Side-chain swaps in a nanobody against a Rhodoferax BRCT domain-containing protein

The starting design was a nanobody (VHH) that met its target, a BRCT domain-containing protein from Rhodoferax, with all three CDR loops and part of its framework. All structures and binding effects here were computed, and none was measured. Residues are numbered sequentially along each chain.

Target: MLSPKLLRILRSKSPFTEDQISQLTENDGWNWVYTNLSPRKQKQSGSEICFTGFGINDKAELSLKAAEAGLHVVGSVTKGLVFLCVGENPGYSKIAKAQDQNVQLLDAPQFLNLIETGELP

Starting design: EVQLVESGGGLVQAGGFLRLSCELRGSIFNLRAVAWFRQAPGKEREFVAGMNGDGNTFEFVKGRFTISRDNAKSTVYLQMSSLKPEDTAIYFCARAGGSFRELPLESFRYWGRGTQVTVSS

Structure prediction before any mutation:
Amino acid sequence: MLSPKLLRILRSKSPFTEDQISQLTENDGWNWVYTNLSPRKQKQSGSEICFTGFGINDKAELSLKAAEAGLHVVGSVTKGLVFLCVGENPGYSKIAKAQDQNVQLLDAPQFLNLIETGELP
Amino acid sequence: EVQLVESGGGLVQAGGFLRLSCELRGSIFNLRAVAWFRQAPGKEREFVAGMNGDGNTFEFVKGRFTISRDNAKSTVYLQMSSLKPEDTAIYFCARAGGSFRELPLESFRYWGRGTQVTVSS
């Protein structure tokens, strides 16, 4: 049957019932764990976000959080930009361009709530 | 508010096909895991198929059910083939509300109303 370590992980961290766990092979179980519970390098598929008005360290930290959450961080207001996250000293040309394109503007607290909950402000 | 709207259920003969749809509203589509669950009368709700924020999939019903998505429509699909009477259930679409690293059933905080699938012999 499944190894004790895999059983503990599936029982605590998966949506599977006990009956479903009993039907898994060791390989299928570890494959689920690896693909769904491990941190992964970001694939290019997420909505685009740009950060403006942050210091270098803050921007880097926020950008990492965005990438981990599945957003695609871009350095400019592209044609496909979905969010512009605005800090204390924003680039006003970026704001104007984003407004012209009806991009959703966020502050940092709104961004952090968005990536935690998935709810739009 | 986050909303999940299922459609595509109905009555189908054994061996038949159905495609269920789940439209996600009020949230960024690919930030959190989305999964299909089902519940037959007198049985506990069980996992059917899921897709995490990175787009990786897991289908529990071997070789018969496939999950996919259309990002432009914010819609997740469950393609069901070779349907059997034992697949008769209410099918629910659900979305995780928290960390993608832990996906127990209770982490799925947003649920659709469900769509009935009935497979006749």
């Amino acid at each position: 049957m499944l190894s004790p370590k895999l059983l503990r992980i599936l029982r605590s961290k998966s949506p599977f019932t006990e009956d479903q766990i009993s039907q898994l092979t060791e390989n299928d179980g570890w494959n689920w764990v690896y693909t769904n519970l491990s941190p992964r390098k970001q694939k290019q598929s997420g909505s685009e976000i740009c950060f403006t008005g942050f210091g270098i360290n803050d921007k880097a930290e926020l950008s990492l959080k965005a990438a981990e959450a599945g957003l695609h961080v871009v350095g400019s207001v592209t044609k496909g930009l979905v969010f512009l996250c605005v800090g204390e000293n924003p680039g006003y040309s970026k704001i104007a361009k984003a407004q012209d394109q009806n991009v959703q503007l966020l502050d940092a607290p709104q961004f952090l709530n968005l990536i935690e909950t998935g709810e739009l402000p | 508010e986050v909303q999940l709207v299922e459609s595509g259920g109905g009555l189908v003969q054994a061996g038949g096909f159905l495609r269920l749809s789940c439209e996600l509203r009020g949230s960024i589509f690919n930030l959190r895991a989305v999964a299909w669950f089902r519940q037959a009368p007198g049985k506990e709700r069980e996992f059917v198929a899921g897709m995490n924020g990175d787009g990786n999939t897991f289908e529990f019903v071997k070789g018969r059910f496939t999950i996919s998505r259309d990002n432009a429509k914010s819609t997740v699909y469950l393609q069901m083939s070779s349907l059997k009477p034992e697949d008769t259930a209410i099918y629910f679409c659900a979305r995780a509300g928290g960390s993608f690293r832990e996906l127990p059933l209770e982490s799925f905080r947003y649920w659709g109303r469900g769509t009935q699938v009935t497979v006749s012999s």

The binder's F37, F47, F58 and F60 covered a largely nonpolar target patch around P15, F16, L24 and W32. CDR1 lay near target A69, L71 and L114, and N52 in CDR2 hydrogen-bonded to target T35 and N36. In CDR3, residues 102 to 104 gathered around target K13.

Candidate 1 swapped F to H at position 100 and L to Y at position 103, both in CDR3, and the predicted effect was neutral. F100 had no stable partner, and H100 only grazed target E68. Y103 kept leucine's backbone hydrogen bond to target K13 and its packing on W32, while the larger ring also reached P15 and N36. Binder Y110, however, lost its bond to target E119. The starting design remained the running best.

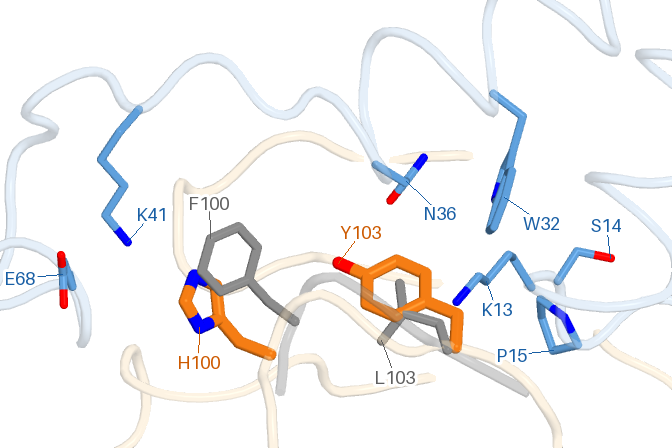
L to Y at 103 and F to H at 100 near target K13, W32 and E68, with old side chains gray, new ones orange and target residues blue. Only one of the repeated predictions is pictured each time, with dashes for its possible hydrogen bonds; the text counts only contacts that most of the models share.

Candidate 2 combined F to L at position 58 in CDR2 with L to Y at position 103 and P to D at position 104. The predicted effect was negative, and no reliable pose emerged. Binder F58 had rested on target F16 and W32, and P104 on target K13. Since Y103 had been tolerated before, losing the aromatic ring or replacing the rigid proline with an acid seemed the likelier cause.

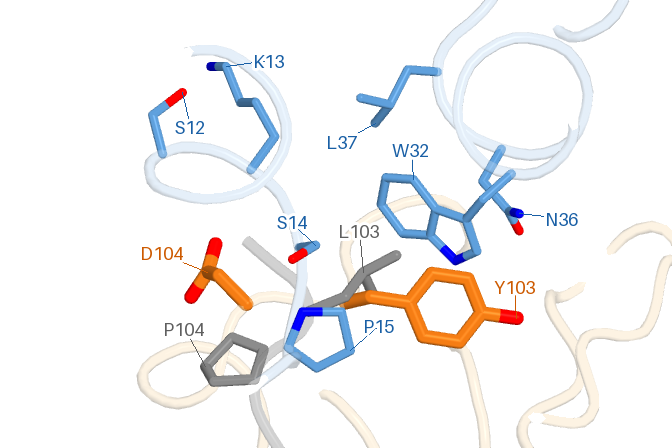
L to Y at 103 and P to D at 104 beside target K13, P15 and W32.

In candidate 3, L to M at position 103 and P to T at position 104 had a neutral predicted effect. Flexible, nonpolar methionine reproduced leucine's contacts with target K13 and W32, and threonine lay against K13 as proline had. Proline therefore appeared dispensable.

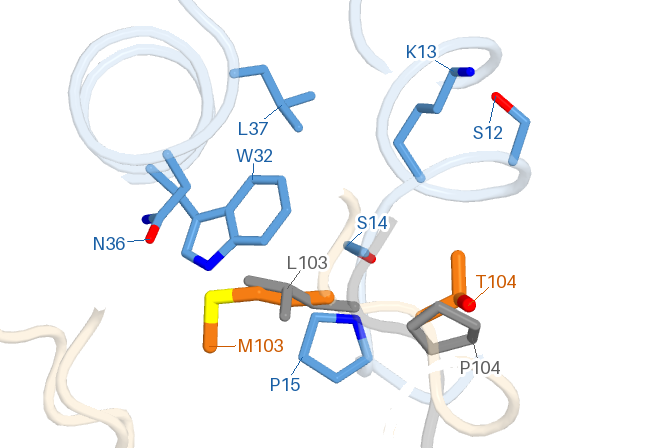
L to M at 103 and P to T at 104 beside target K13 and W32.

Candidate 4 swapped F to V at position 108 and Y to L at position 110, late in CDR3, with a negative predicted effect. No binding mode could be placed with confidence. F108 had only brushed target P15, while Y110 had hydrogen-bonded to target E119. Earlier candidates had lost that bond without penalty, so the rings may have mattered more for supporting the loop.

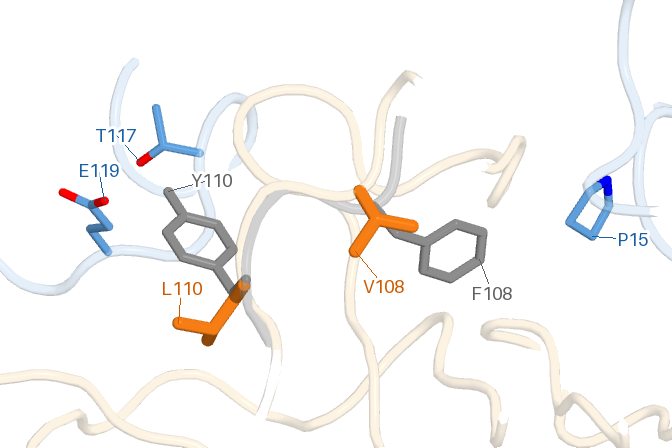
Y to L at 110 and F to V at 108 near target P15 and E119, with the variant laid onto the earlier pose.

The predicted effect of candidate 5, G to L at position 26 in CDR1 and L to V at position 103, was neutral. Like glycine, L26 merely skimmed the target near G118. The shorter V103 gave up the backbone bond to target K13 and the packing on W32, suggesting that neither was essential in this pose.

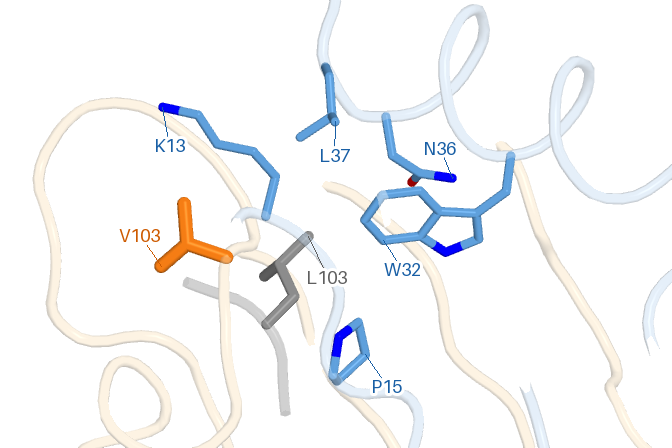
L to V at 103 beside target K13, P15 and W32.

Candidate 6 carried L to T at position 31 in CDR1 and Y to D at position 110, and its predicted effect was neutral. L31 had packed on target A69 and L71, whereas the small, polar threonine bonded to the A69 backbone and rested on G70. D110 had no lasting contact with the target. This tolerance of a nonaromatic residue at 110 pointed, tentatively, to F108 as the costlier loss in candidate 4.

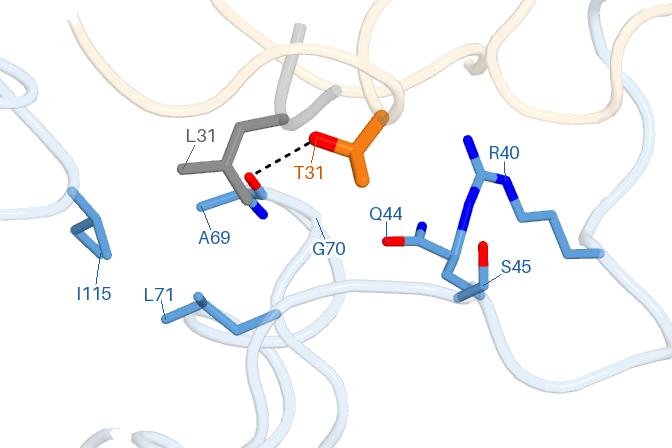
L to T at 31 beside target A69, G70 and L71.

Candidate 7 swapped F to R at position 100 and E to D at position 106, both in CDR3, and the predicted effect was positive. Where phenylalanine had found no partner, the long arginine donated a hydrogen bond to the backbone of target A69. Neither acid at 106 engaged the target consistently. The new bond was a plausible cause, although the swaps were not tested separately. This candidate became the running best.

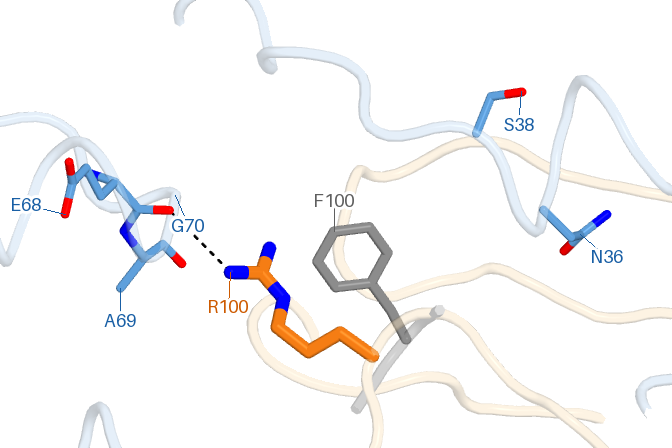
F to R at 100 near target E68, A69 and G70.

For candidate 8, S to G at position 99 and E to Y at position 102 in CDR3 gave a neutral predicted effect. Position 99 had no stable contact either way. Tyrosine traded the glutamate's salt bridge with target K13 for packing on N36, and binder L103 lost its backbone bond to K13. Gains and losses apparently balanced, and candidate 7 stayed ahead as the running best.

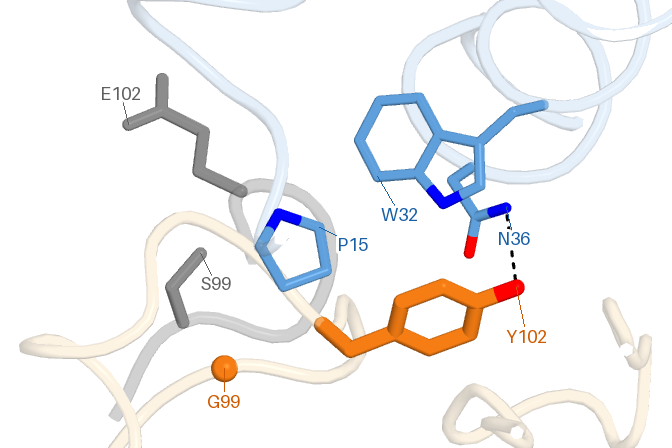
E to Y at 102 and S to G at 99 near target W32 and N36, with the old binder laid onto the new pose.

Candidate 9 paired F to M at position 58 with L to F at position 103. The predicted effect was strongly negative, with no dependable pose. Position 103 had already accepted a ring, so suspicion fell on position 58, where a flexible chain may have been a poor substitute for phenylalanine against target F16 and W32.

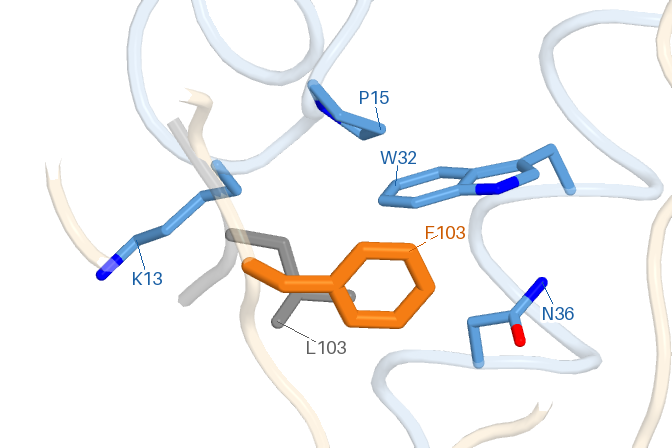
L to F at 103 beside target K13, P15 and W32.

Candidate 10 made three CDR3 swaps, E to Y at position 102, P to I at position 104 and L to R at position 105, with a positive predicted effect. The pose shifted. Y102 lay on target N36, and I104 packed on W32, where proline had touched K13. L105 had only grazed the target, but R105 hydrogen-bonded to the backbone of R11, S14 and F16, packed on K13 and S14, and took over the backbone bond to K13 from binder L103, which now bonded to W32.

Arginine suits such a site because its guanidinium group can donate to several carbonyl oxygens, which tend to be exposed where a helix ends, as one does at target K13. That was a likely source of the gain, though not an isolated one. All three swaps entered the running best.

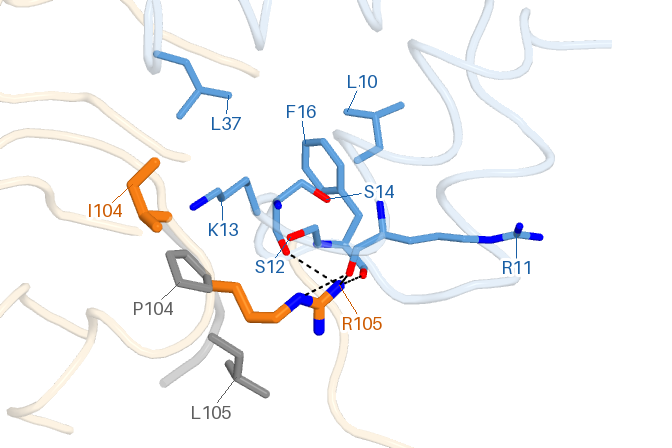
L to R at 105 and P to I at 104 near target R11, K13, S14 and F16, with the old binder laid onto the new pose.

In candidate 11, the CDR3 swaps G to V at position 97 and I to F at position 104 had a negative predicted effect. V97 lightly touched target E116, which glycine had not, and F104 extended the packing from target W32 to N36 and L37. These contacts did not explain the decline, though either bulkier residue might have strained the loop.

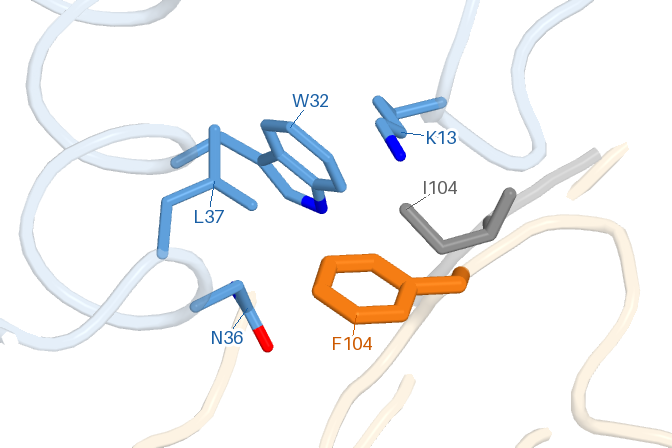
I to F at 104 beside target W32, N36 and L37.

Candidate 12 swapped Y to L at position 102 and R to Q at position 105, and the predicted effect was strongly negative. Leucine still packed on target N36, although binder N52 lost its bond to that residue. Glutamine, shorter and uncharged, kept only the backbone bond to target K13 and lost the bonds to R11, S14 and F16. This supported a central role for arginine, without excluding one for tyrosine.

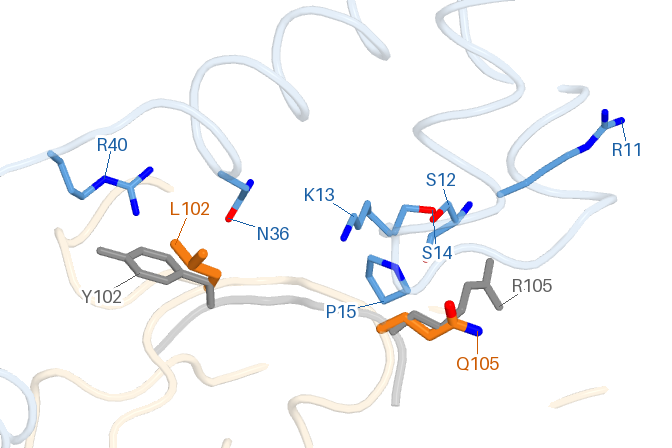
R to Q at 105 and Y to L at 102 near target R11, K13, S14 and N36.

The predicted effect of candidate 13, with Y to G at position 102, L to V at position 103 and R to M at position 109, was strongly negative. G102 all but lost touch with target N36. V103 retained its contacts with N36 but not the backbone bond to W32, and neither residue at 109 held a target partner. Binder N52 again lost its bond to N36. With R105 still present, the result suggested that residues 102 and 103 also helped secure this pose.

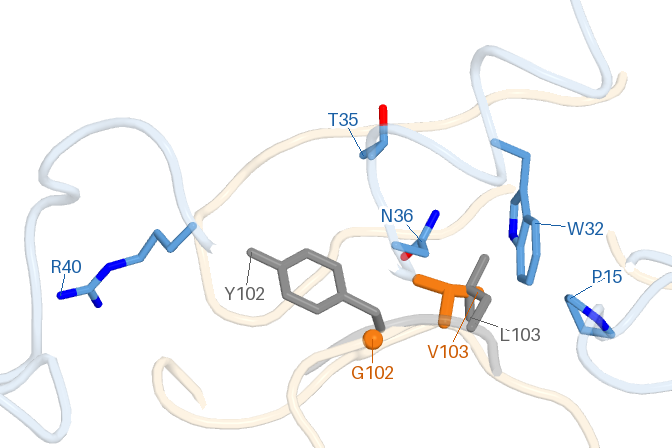
L to V at 103 and Y to G at 102 beside target W32, T35 and N36.

Candidate 14 swapped I to L at position 28 in CDR1 and S to N at position 107 in CDR3, for a positive predicted effect. The differently branched leucine packed on target L114 in place of L120, while position 107 stayed clear of the target. Binder F37 regained target P15, I104 moved from W32 to L37, and R105 exchanged its bond to F16 for one to S12. A better overall seating was plausible, but neither swap could be credited alone. This became the running best.

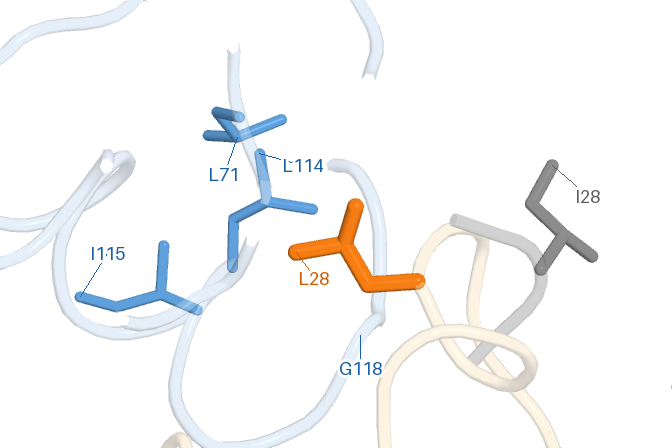
I to L at 28 near target L71, L114 and I115, with the old binder laid onto the new pose.

Candidate 15 combined L to S at position 31 with F to T at position 58, and the predicted effect was neutral. S31 gave up leucine's packing on target G70. T58 kept target F16 but no longer reached L24, D28 or W32. A new salt bridge from binder D54 to target K41 may have compensated. The ring at 58 was thus not indispensable here, which left the cause of the declines in candidates 2 and 9 uncertain.

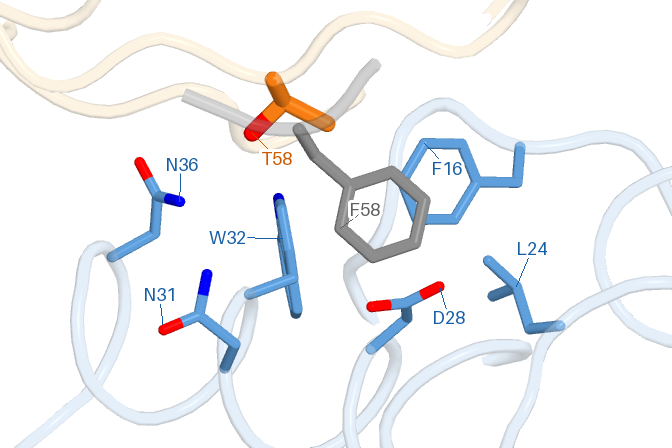
F to T at 58 beside target F16, L24, D28 and W32.

Candidate 14 was the best design overall, carrying L28, R100, Y102, I104, R105, D106 and N107. Its predicted improvement over the start was large, and its modelled interface was moderately confident.

Final design: EVQLVESGGGLVQAGGFLRLSCELRGSLFNLRAVAWFRQAPGKEREFVAGMNGDGNTFEFVKGRFTISRDNAKSTVYLQMSSLKPEDTAIYFCARAGGSRRYLIRDNFRYWGRGTQVTVSS

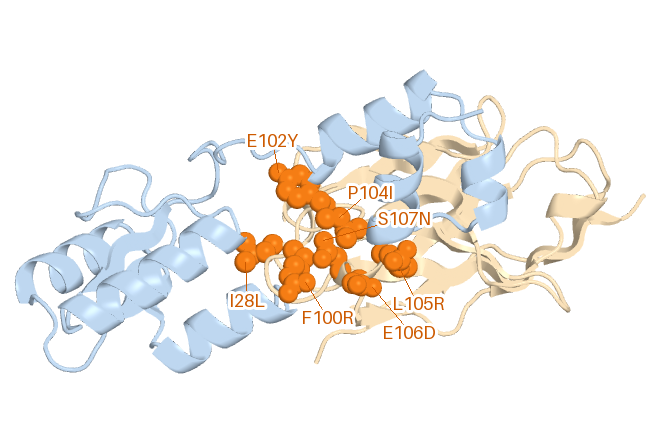
The final complex, with the target pale blue, the binder pale orange and side chains that differ from the start as orange spheres.

The predictions favored a binder with arginine at 105, donating hydrogen bonds to the target backbone from R11 to S14. Beside it, they favored tyrosine at 102 and leucine at 103 against target N36, and a medium-sized aliphatic residue at 104 near L37. Aromatic F37, F47, F58 and F60 covered the target's P15 and F16 patch, while leucine at 28 met L114, and R32, R95, R109 and Y110 made polar contacts along target I115 to T117. Arginine at 100 came with a gain, although its bond to A69 was absent from the final model. Position 31 accepted small polar residues.

The swaps to avoid, each seen only in combination, were glutamine at 105, leucine or glycine at 102, valine at 97 with phenylalanine at 104, valine at 108 with leucine at 110, and leucine or methionine at 58.